User: The target is a GRAM domain-containing protein from Eubacteriales, and the binder is a nanobody. How does the starting design sit on it?

Target: MKKNLFIVSFCYHGLLGGDIIADDNAITYKTGKLTIPANLRNLEMKYTDIAGITEDRALFLPAVTIHMRSGESYKFVVFFARKRFCELLRSHGVM

Starting nanobody: DVQLQASGGGSVQAGGSLRLSCVASQNIASDDALGWYRQVPGSQRERVALIDEDSSLYAGSVEGRFTISRDNAKNSIYLQMNNLKPEDSAVYYCRAAGEGDYWGQGTQVTVSS

Predicted structure:
Amino acid sequence: MKKNLFIVSFCYHGLLGGDIIADDNAITYKTGKLTIPANLRNLEMKYTDIAGITEDRALFLPAVTIHMRSGESYKFVVFFARKRFCELLRSHGVM
Amino acid sequence: DVQLQASGGGSVQAGGSLRLSCVASQNIASDDALGWYRQVPGSQRERVALIDEDSSLYAGSVEGRFTISRDNAKNSIYLQMNNLKPEDSAVYYCRAAGEGDYWGQGTQVTVSS
């Protein structure tokens, strides 16, 4: 079975708990938090729209920044399986 | 599909302890993320504790009082809850996340002052 779900926190004026779900076309950040704009509560990032990723840290926590071709960047703390998350992105052509 | 069966909830007085259990119907992959969440009526479900094969993480409000553990031979995860407070009262849900997202049915914890 392929690993499709990653427990994350979105770095958006703090850490906002949620999940990233990966399918054949995109990763999608989903949260039930109502204190964040509606467009960010279900944030789809198609692999073809991703320019690249950066592995870094958010205050000692493992993080991945997703750089969109449009110029936006989204930073996520990936609590577990960061290596597998990055490998999944690379398998879809994201460098 | 994996089915998760949560148990161990109940009523206790403040300062008491409870041990929650969650049994999976199938083997849980060693690298799956497992967790306990809780929900008070009218609020969003909150992350309490997470565990994978190597490490565990806790919400600040439960740090030092709660311990998550797993027993892969029994397909089970546990939450040991010590020094319980009234604000810990909630329905507690176990979760297994990886190539699927599975939730237990919940078990009620009620802590009276």

Expert: All structures and binding effects here are computed predictions, with no experimental measurements behind them. Numbering runs sequentially along each chain, not by an antibody scheme.

The nanobody covers a hydrophobic patch. Its A33 in CDR1 and L50 in CDR2 rest on target I7 and F80, while D52 meets target F80 and L57 meets target F79 and F80. Nearby, binder D31 forms a salt bridge with target R84.

In CDR3, R95 pairs with target D19, A97 touches target I7, G98 makes a backbone hydrogen bond with target L5, and E99 lies against target K2. Binder D101 touches target L5, close to the like-charged target D19. From the framework, Q44 meets target G32, and R47 hydrogen-bonds to target S9 and the backbone of target V8 and G18.

User: What does D32Q+L50R+D52N+E99T do? D32 has no steady contact, but the others touch target I7, F80 and K2.

Expert: This candidate is predicted to weaken binding greatly, and it has no reliable pose. Putting arginine's charge on the hydrophobic patch is a plausible cause, though the replacements cannot be separated.

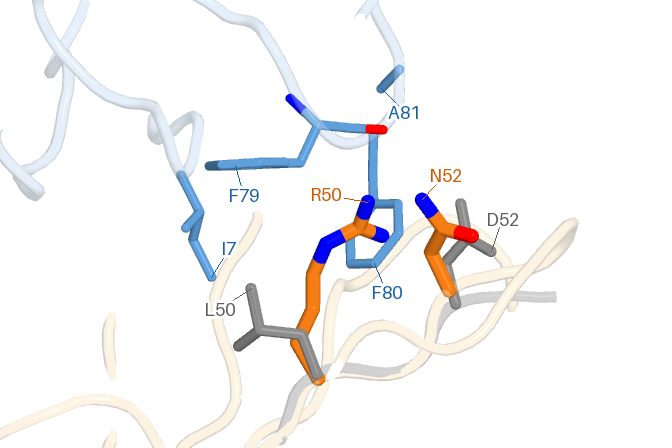
L50R and D52N are overlaid on the earlier pose, with old side chains gray, new ones orange, and target I7, F79, F80 and A81 blue. Only one of the repeated predictions is pictured each time, with dashes for its possible hydrogen bonds; some don't hold up in repeat predictions, and the text doesn't count them.

User: And S30R, at a CDR1 position with no steady target contact?

Expert: Predicted binding is essentially unchanged, so the starting sequence remains the working design. The arginine finds no partner either, and binder Q44 loses its contact with target G32.

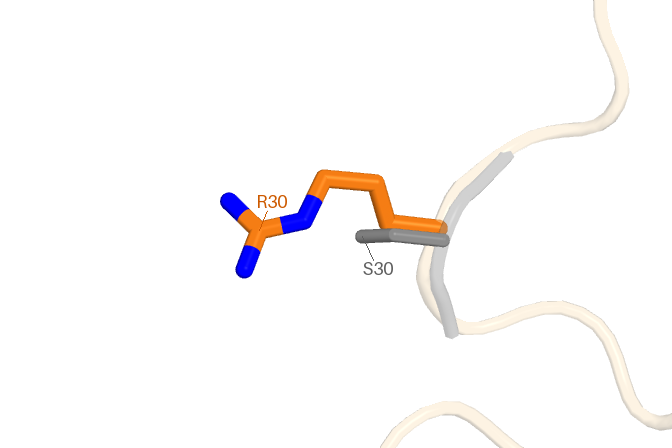
S30R is shown with no target residue close enough to draw.

User: What about A33V+S55K? A33 sits on target I7 and F80, and S55 in CDR2 grazes target F80.

Expert: The pair is predicted to strengthen binding greatly and becomes the working design. V33 keeps alanine's partners, K55 lies against target F79 and F80, and binder R95 gains contact with target I7. Valine may fill the space more snugly while lysine's long hydrocarbon stem covers the aromatic rings, but neither can take sole credit.

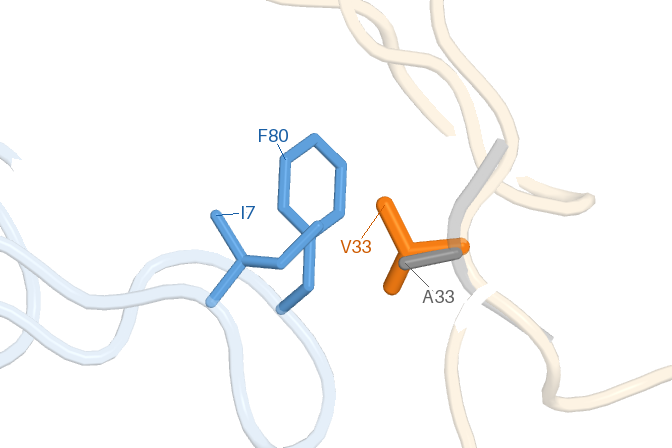
A33V is shown beside target I7 and F80.

User: How does D31L+V33W+L57M+G98Y fare? D31 pairs with target R84, V33 and L57 cover the hydrophobic patch, and G98 bonds to target L5.

Expert: It is predicted to weaken binding sharply. No dependable pose emerges, so the new contacts are unknown. Large rings replacing valine and glycine could crowd places where the chains already lie close.

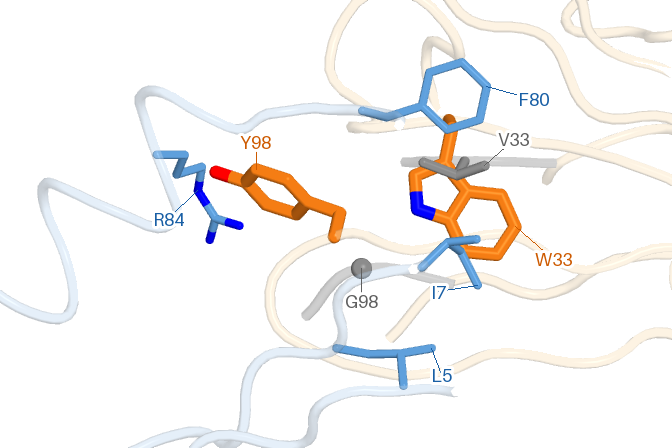
V33W and G98Y appear with target L5, I7, F80 and R84.

User: Consider D31Y+L57Y+R95Y+G100Y. D31 pairs with target R84, L57 touches target F79 and F80, R95 meets target I7 and D19, and G100 skims target K3.

Expert: Together these are predicted to weaken binding severely, again without a trustworthy pose. Tyrosine cannot preserve either salt bridge, and its bulk may add to the cost.

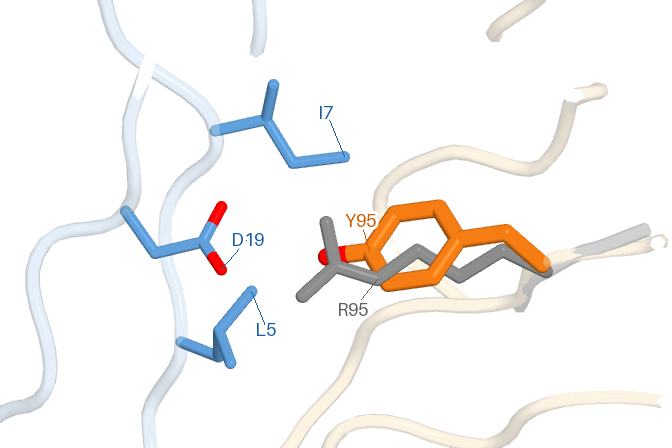
R95Y is overlaid on the earlier pose near target L5, I7 and D19.

User: What of D31L+V33W+L57W+G98A, which alters the contacts with target R84, the hydrophobic patch and target L5?

Expert: This too is predicted to weaken binding greatly, leaving the placement uncertain. A smaller residue at binder position 98 does not rescue the combination. The shared D31L and V33W are suspects, though neither is isolated.

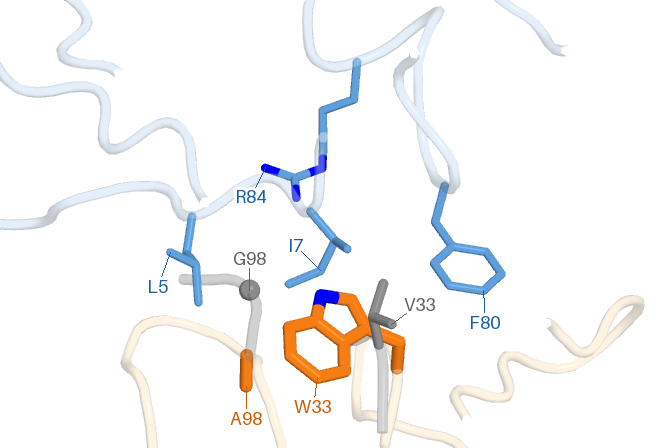
V33W and G98A appear with target L5, I7, F80 and R84.

User: And D31F+K55G? D31 pairs with target R84, and K55 covers target F79 and F80.

Expert: The candidate is predicted to weaken binding by a wide margin. F31 has no steady partner, and G55 only brushes target F80. Binder D32 takes over the salt bridge, but A97 loses target I7 and E99 loses a backbone bond to target K3. Removing lysine's packing may matter most, since the bridge is replaced.

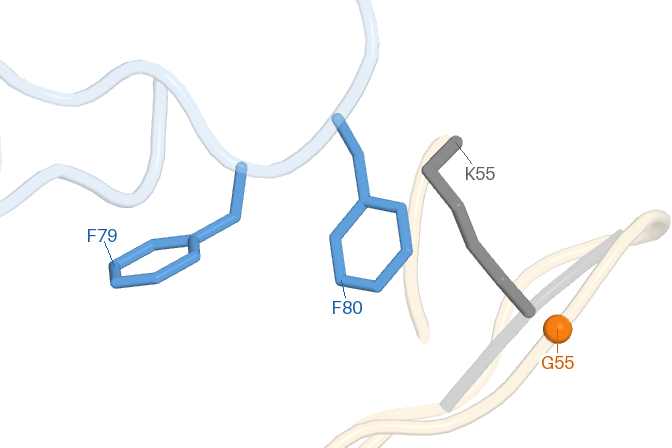
K55G is shown beside target F79 and F80.

User: What happens with D31Q+L34M+D54E+S56T? Beyond D31's bridge to target R84, these CDR1 and CDR2 residues offer only S56's glancing contact with target F79.

Expert: The set is predicted to strengthen binding and is carried forward. Q31, M34 and E54 make no steady contacts, and T56 still just grazes target F79. Binder D32 now touches target A81 and R84 and forms the salt bridge, while E99 loses its backbone bond to target K3. The handover to D32 may explain the gain, but no single replacement can be credited.

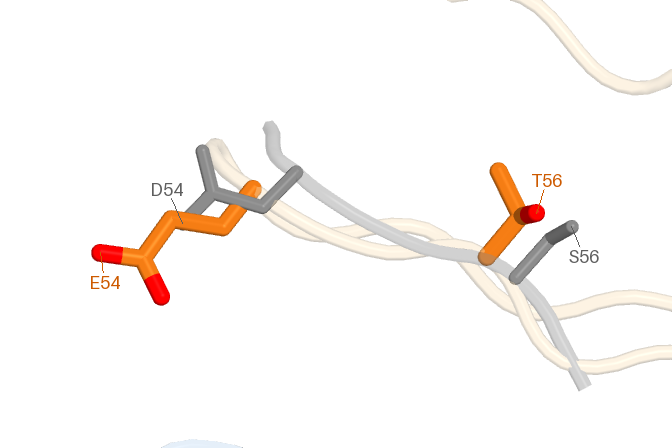
S56T and D54E are shown with no target residue close enough to draw.

User: What does K55G do alone? In this working design, K55 lies against target F79 and hydrogen-bonds to its backbone.

Expert: By itself it is predicted to weaken binding greatly. Glycine retains only a faint touch on target F80, and binder D32 loses its hold on target A81 and R84. Lysine therefore seems to anchor CDR2, and perhaps steadies the neighboring CDR1 as well.

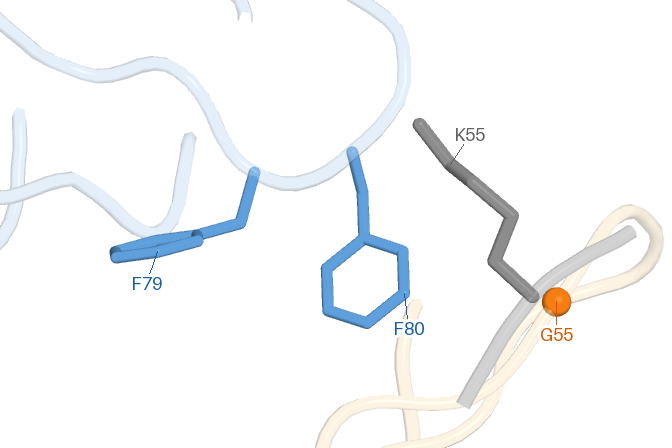
K55G appears with target F79 and F80.

User: How about I51L+D52Y in CDR2? I51 hardly reaches target F80, while D52 rests against it.

Expert: These replacements are predicted to weaken binding heavily. L51 has no steady contact. Y52 reaches target L61 and F79 and bonds to the latter's backbone, but the pose shifts and binder D32 trades target A81 and R84 for F80. The ring apparently gains local contacts at the expense of the wider fit.

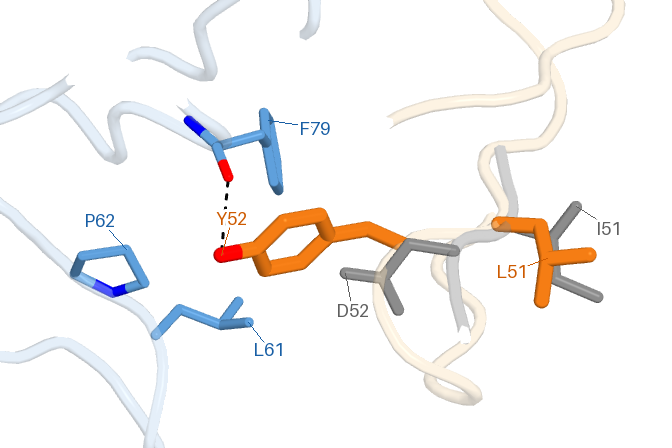
D52Y and I51L appear near target L61, P62 and F79, with the old binder overlaid on the new pose.

User: And D32Y+K55G? D32 holds target A81 and R84, and K55 holds target F79.

Expert: The combination is predicted to weaken binding greatly. Y32 finds no steady partner, G55 skims target F80, and binder R95 loses target I7. A new backbone bond from binder G100 to target K3 seems too little to offset the missing anchors.

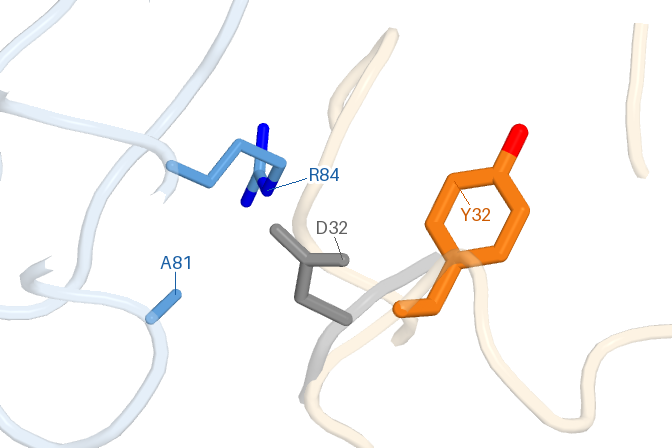
D32Y is shown beside target A81 and R84.

User: What about Q31F? The glutamine has no steady target contact.

Expert: It is predicted to strengthen binding and joins the working design. F31 has no steady contact either, but in CDR3 the G98 backbone now bonds to target R84, and G100 bonds to the backbone of target K3. The ring may help arrange the loops indirectly, since its own contacts do not explain the gain.

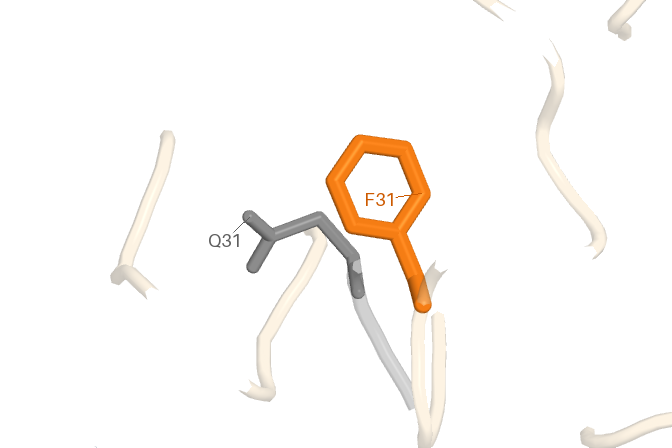
Q31F is shown with no target residue close enough to draw.

User: What follows from I51M+D52L, where I51 grazes target F80 and D52 lies against it?

Expert: This pair is predicted to weaken binding drastically, and no reliable pose is found. Leucine might seem a natural partner for phenylalanine, but aspartate may support the shape of CDR2, or methionine may disturb it.

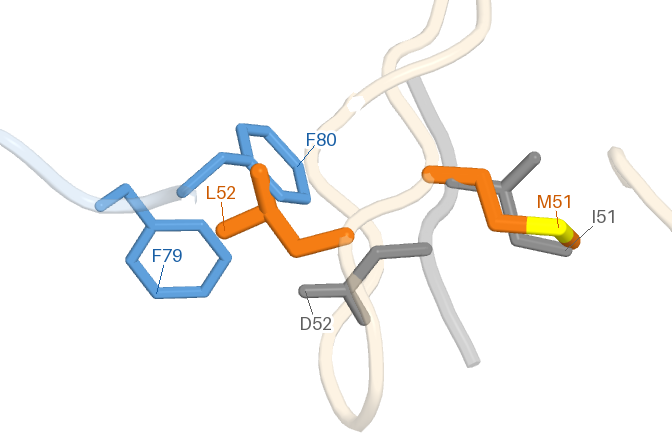
D52L and I51M are overlaid on the earlier pose near target F79 and F80.

User: And I28L+A29F+E53P+K55T? Only K55 has steady contacts, covering target F79 and F80 and bonding to the F79 backbone.

Expert: The candidate is predicted to weaken binding. T55 keeps target F80 but loses F79, and binder D32 packs less against target R84. Threonine is probably too short to stand in for lysine, although the other replacements could also alter the loops.

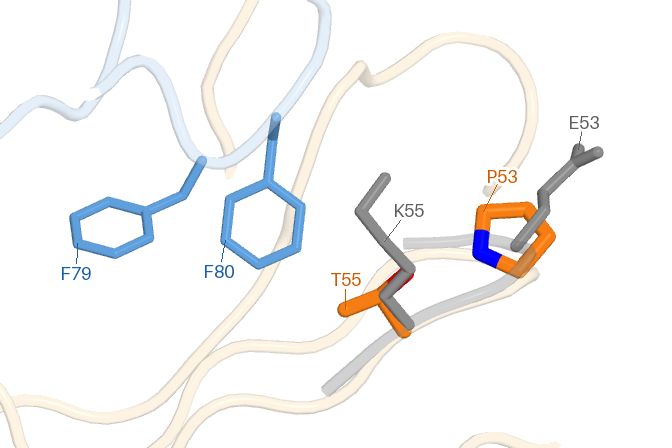
K55T and E53P appear with target F79 and F80.

User: How does V33W+L50F do? Both old residues sit on target I7 and F80.

Expert: It is predicted to weaken binding greatly. Both rings keep those partners, and W33 adds target L5. However, binder R47 loses its bond to target S9, R95 loses target I7, and G98 loses its backbone bond to target L5. The extra bulk probably props the surfaces apart.

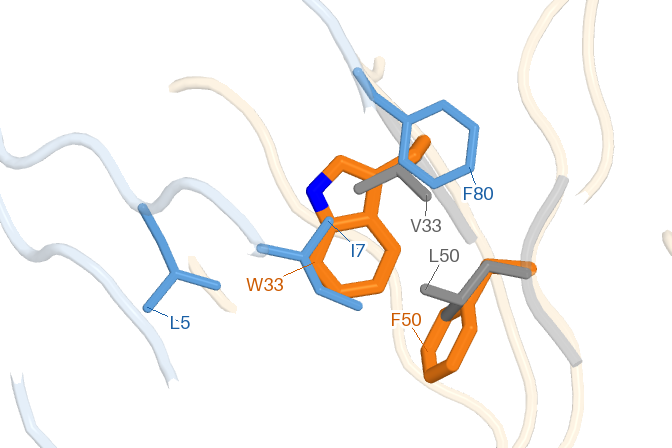
V33W and L50F appear with target L5, I7 and F80.

User: What about D32L+L57W? D32 touches target A81 and pairs with target R84, and L57 covers target F79 and F80.

Expert: These are predicted to weaken binding. L32 touches target F6, A81 and R84 but cannot form a salt bridge, while W57 keeps the same partners. Binder R95 and A97 lose target L5, and G98 loses its bond to target R84. The added hydrophobic contact apparently does not repay those losses.

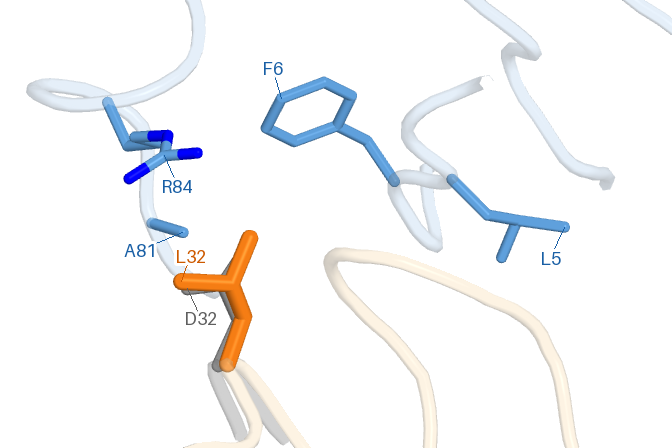
D32L is shown among target L5, F6, A81 and R84.

User: And D32I alone, at that same contact with target A81 and R84?

Expert: That replacement is predicted to weaken binding sharply. Isoleucine also touches target F6, A81 and R84 without the bridge, while binder R95 loses target L5 and G98 loses its bond to target R84. This suggests that aspartate's charge matters more than added packing.

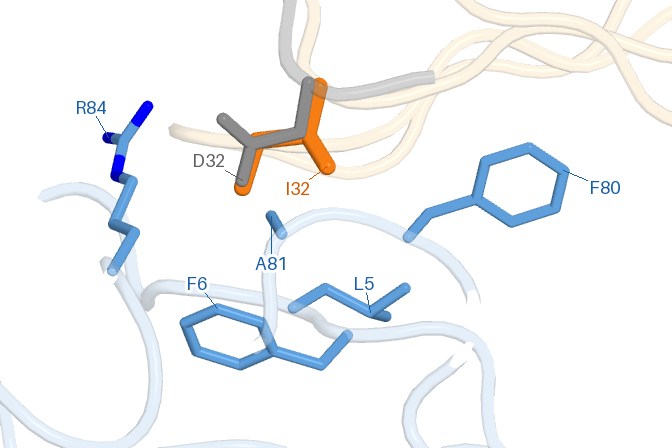
D32I is shown among target L5, F6, F80, A81 and R84.

User: What does I28L+A29F+D32Y+K55G give? I28 and A29 lack steady contacts, D32 holds target A81 and R84, and K55 holds target F79 and F80.

Expert: It is predicted to weaken binding severely. None of the new CDR1 residues engages the target, and G55 scarcely reaches target F80. Binder R47 gains target I7, but R95 loses target L5 and I7, and G98 loses target R84. Removing D32 and K55 is again the likely cause.

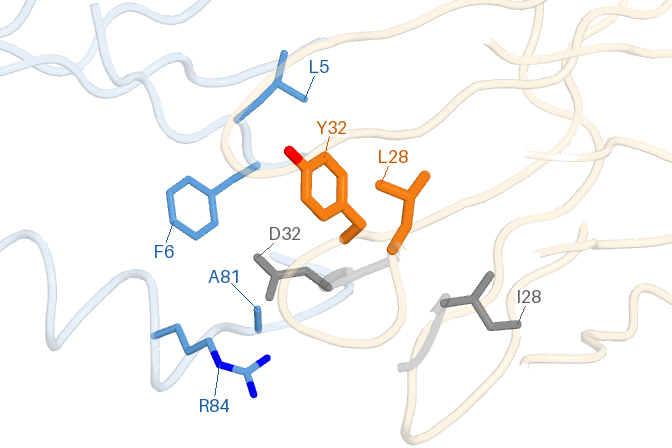
D32Y and I28L appear with target L5, F6, A81 and R84.

User: And V33F+T56V? V33 rests on target I7 and F80, and T56 brushes target F79.

Expert: The pair is predicted to weaken binding greatly. F33 adds target L5, and V56 has no steady contact. Binder Q44 loses target G32, and R47 loses its bonds to target V8 and S9. As with tryptophan, a ring at position 33 may displace the framework, though it is not tested alone.

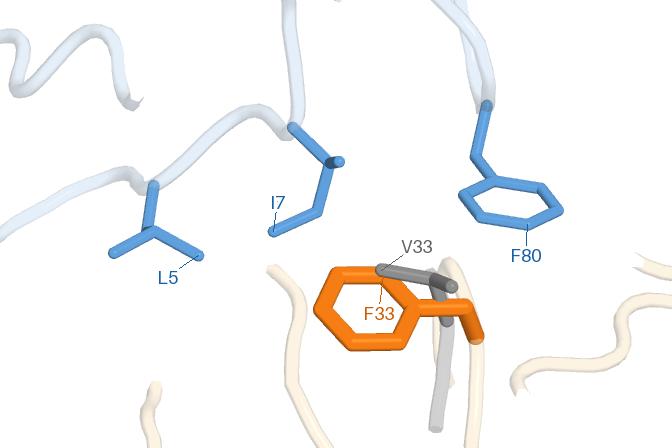
V33F is shown beside target L5, I7 and F80.

User: Which design comes out best, and what does this target want from a binder?

Expert: The best is the working design carrying D31F+A33V+L34M+D54E+S55K+S56T. Relative to the start, these replacements are predicted to strengthen binding greatly, and the interface is modelled with confidence.

Final nanobody: DVQLQASGGGSVQAGGSLRLSCVASQNIASFDVMGWYRQVPGSQRERVALIDEEKTLYAGSVEGRFTISRDNAKNSIYLQMNNLKPEDSAVYYCRAAGEGDYWGQGTQVTVSS

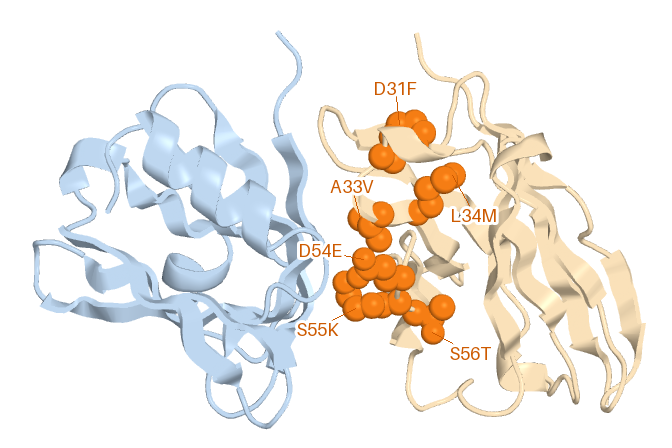
The final complex shows the target in pale blue and the binder in pale orange, with side chains that differ from the start as orange spheres.

The predictions favor modest aliphatic side chains over target I7, F79 and F80, supplied by binder V33, L50 and L57, with D52 kept alongside. They favor a long lysine at binder position 55, which covers the rings and bonds to the target F79 backbone, and an aspartate at position 32 to pair with target R84. Phenylalanine is preferred over glutamine at binder position 31, apparently for indirect reasons.

The favored design also retains binder R47 against target V8, S9 and G18, and R95 against target D19. Its small A97, G98 and G100 let CDR3 lie close to target K3, L5 and I7, although none of these binder positions is tested alone.

The predictions argue against shortening binder K55 or trading D32's charge for a hydrophobic group. They also disfavor combinations that put aromatic rings at binder positions 33, 50 or 52, where added local contact tends to come with lost hydrogen bonds or salt bridges elsewhere.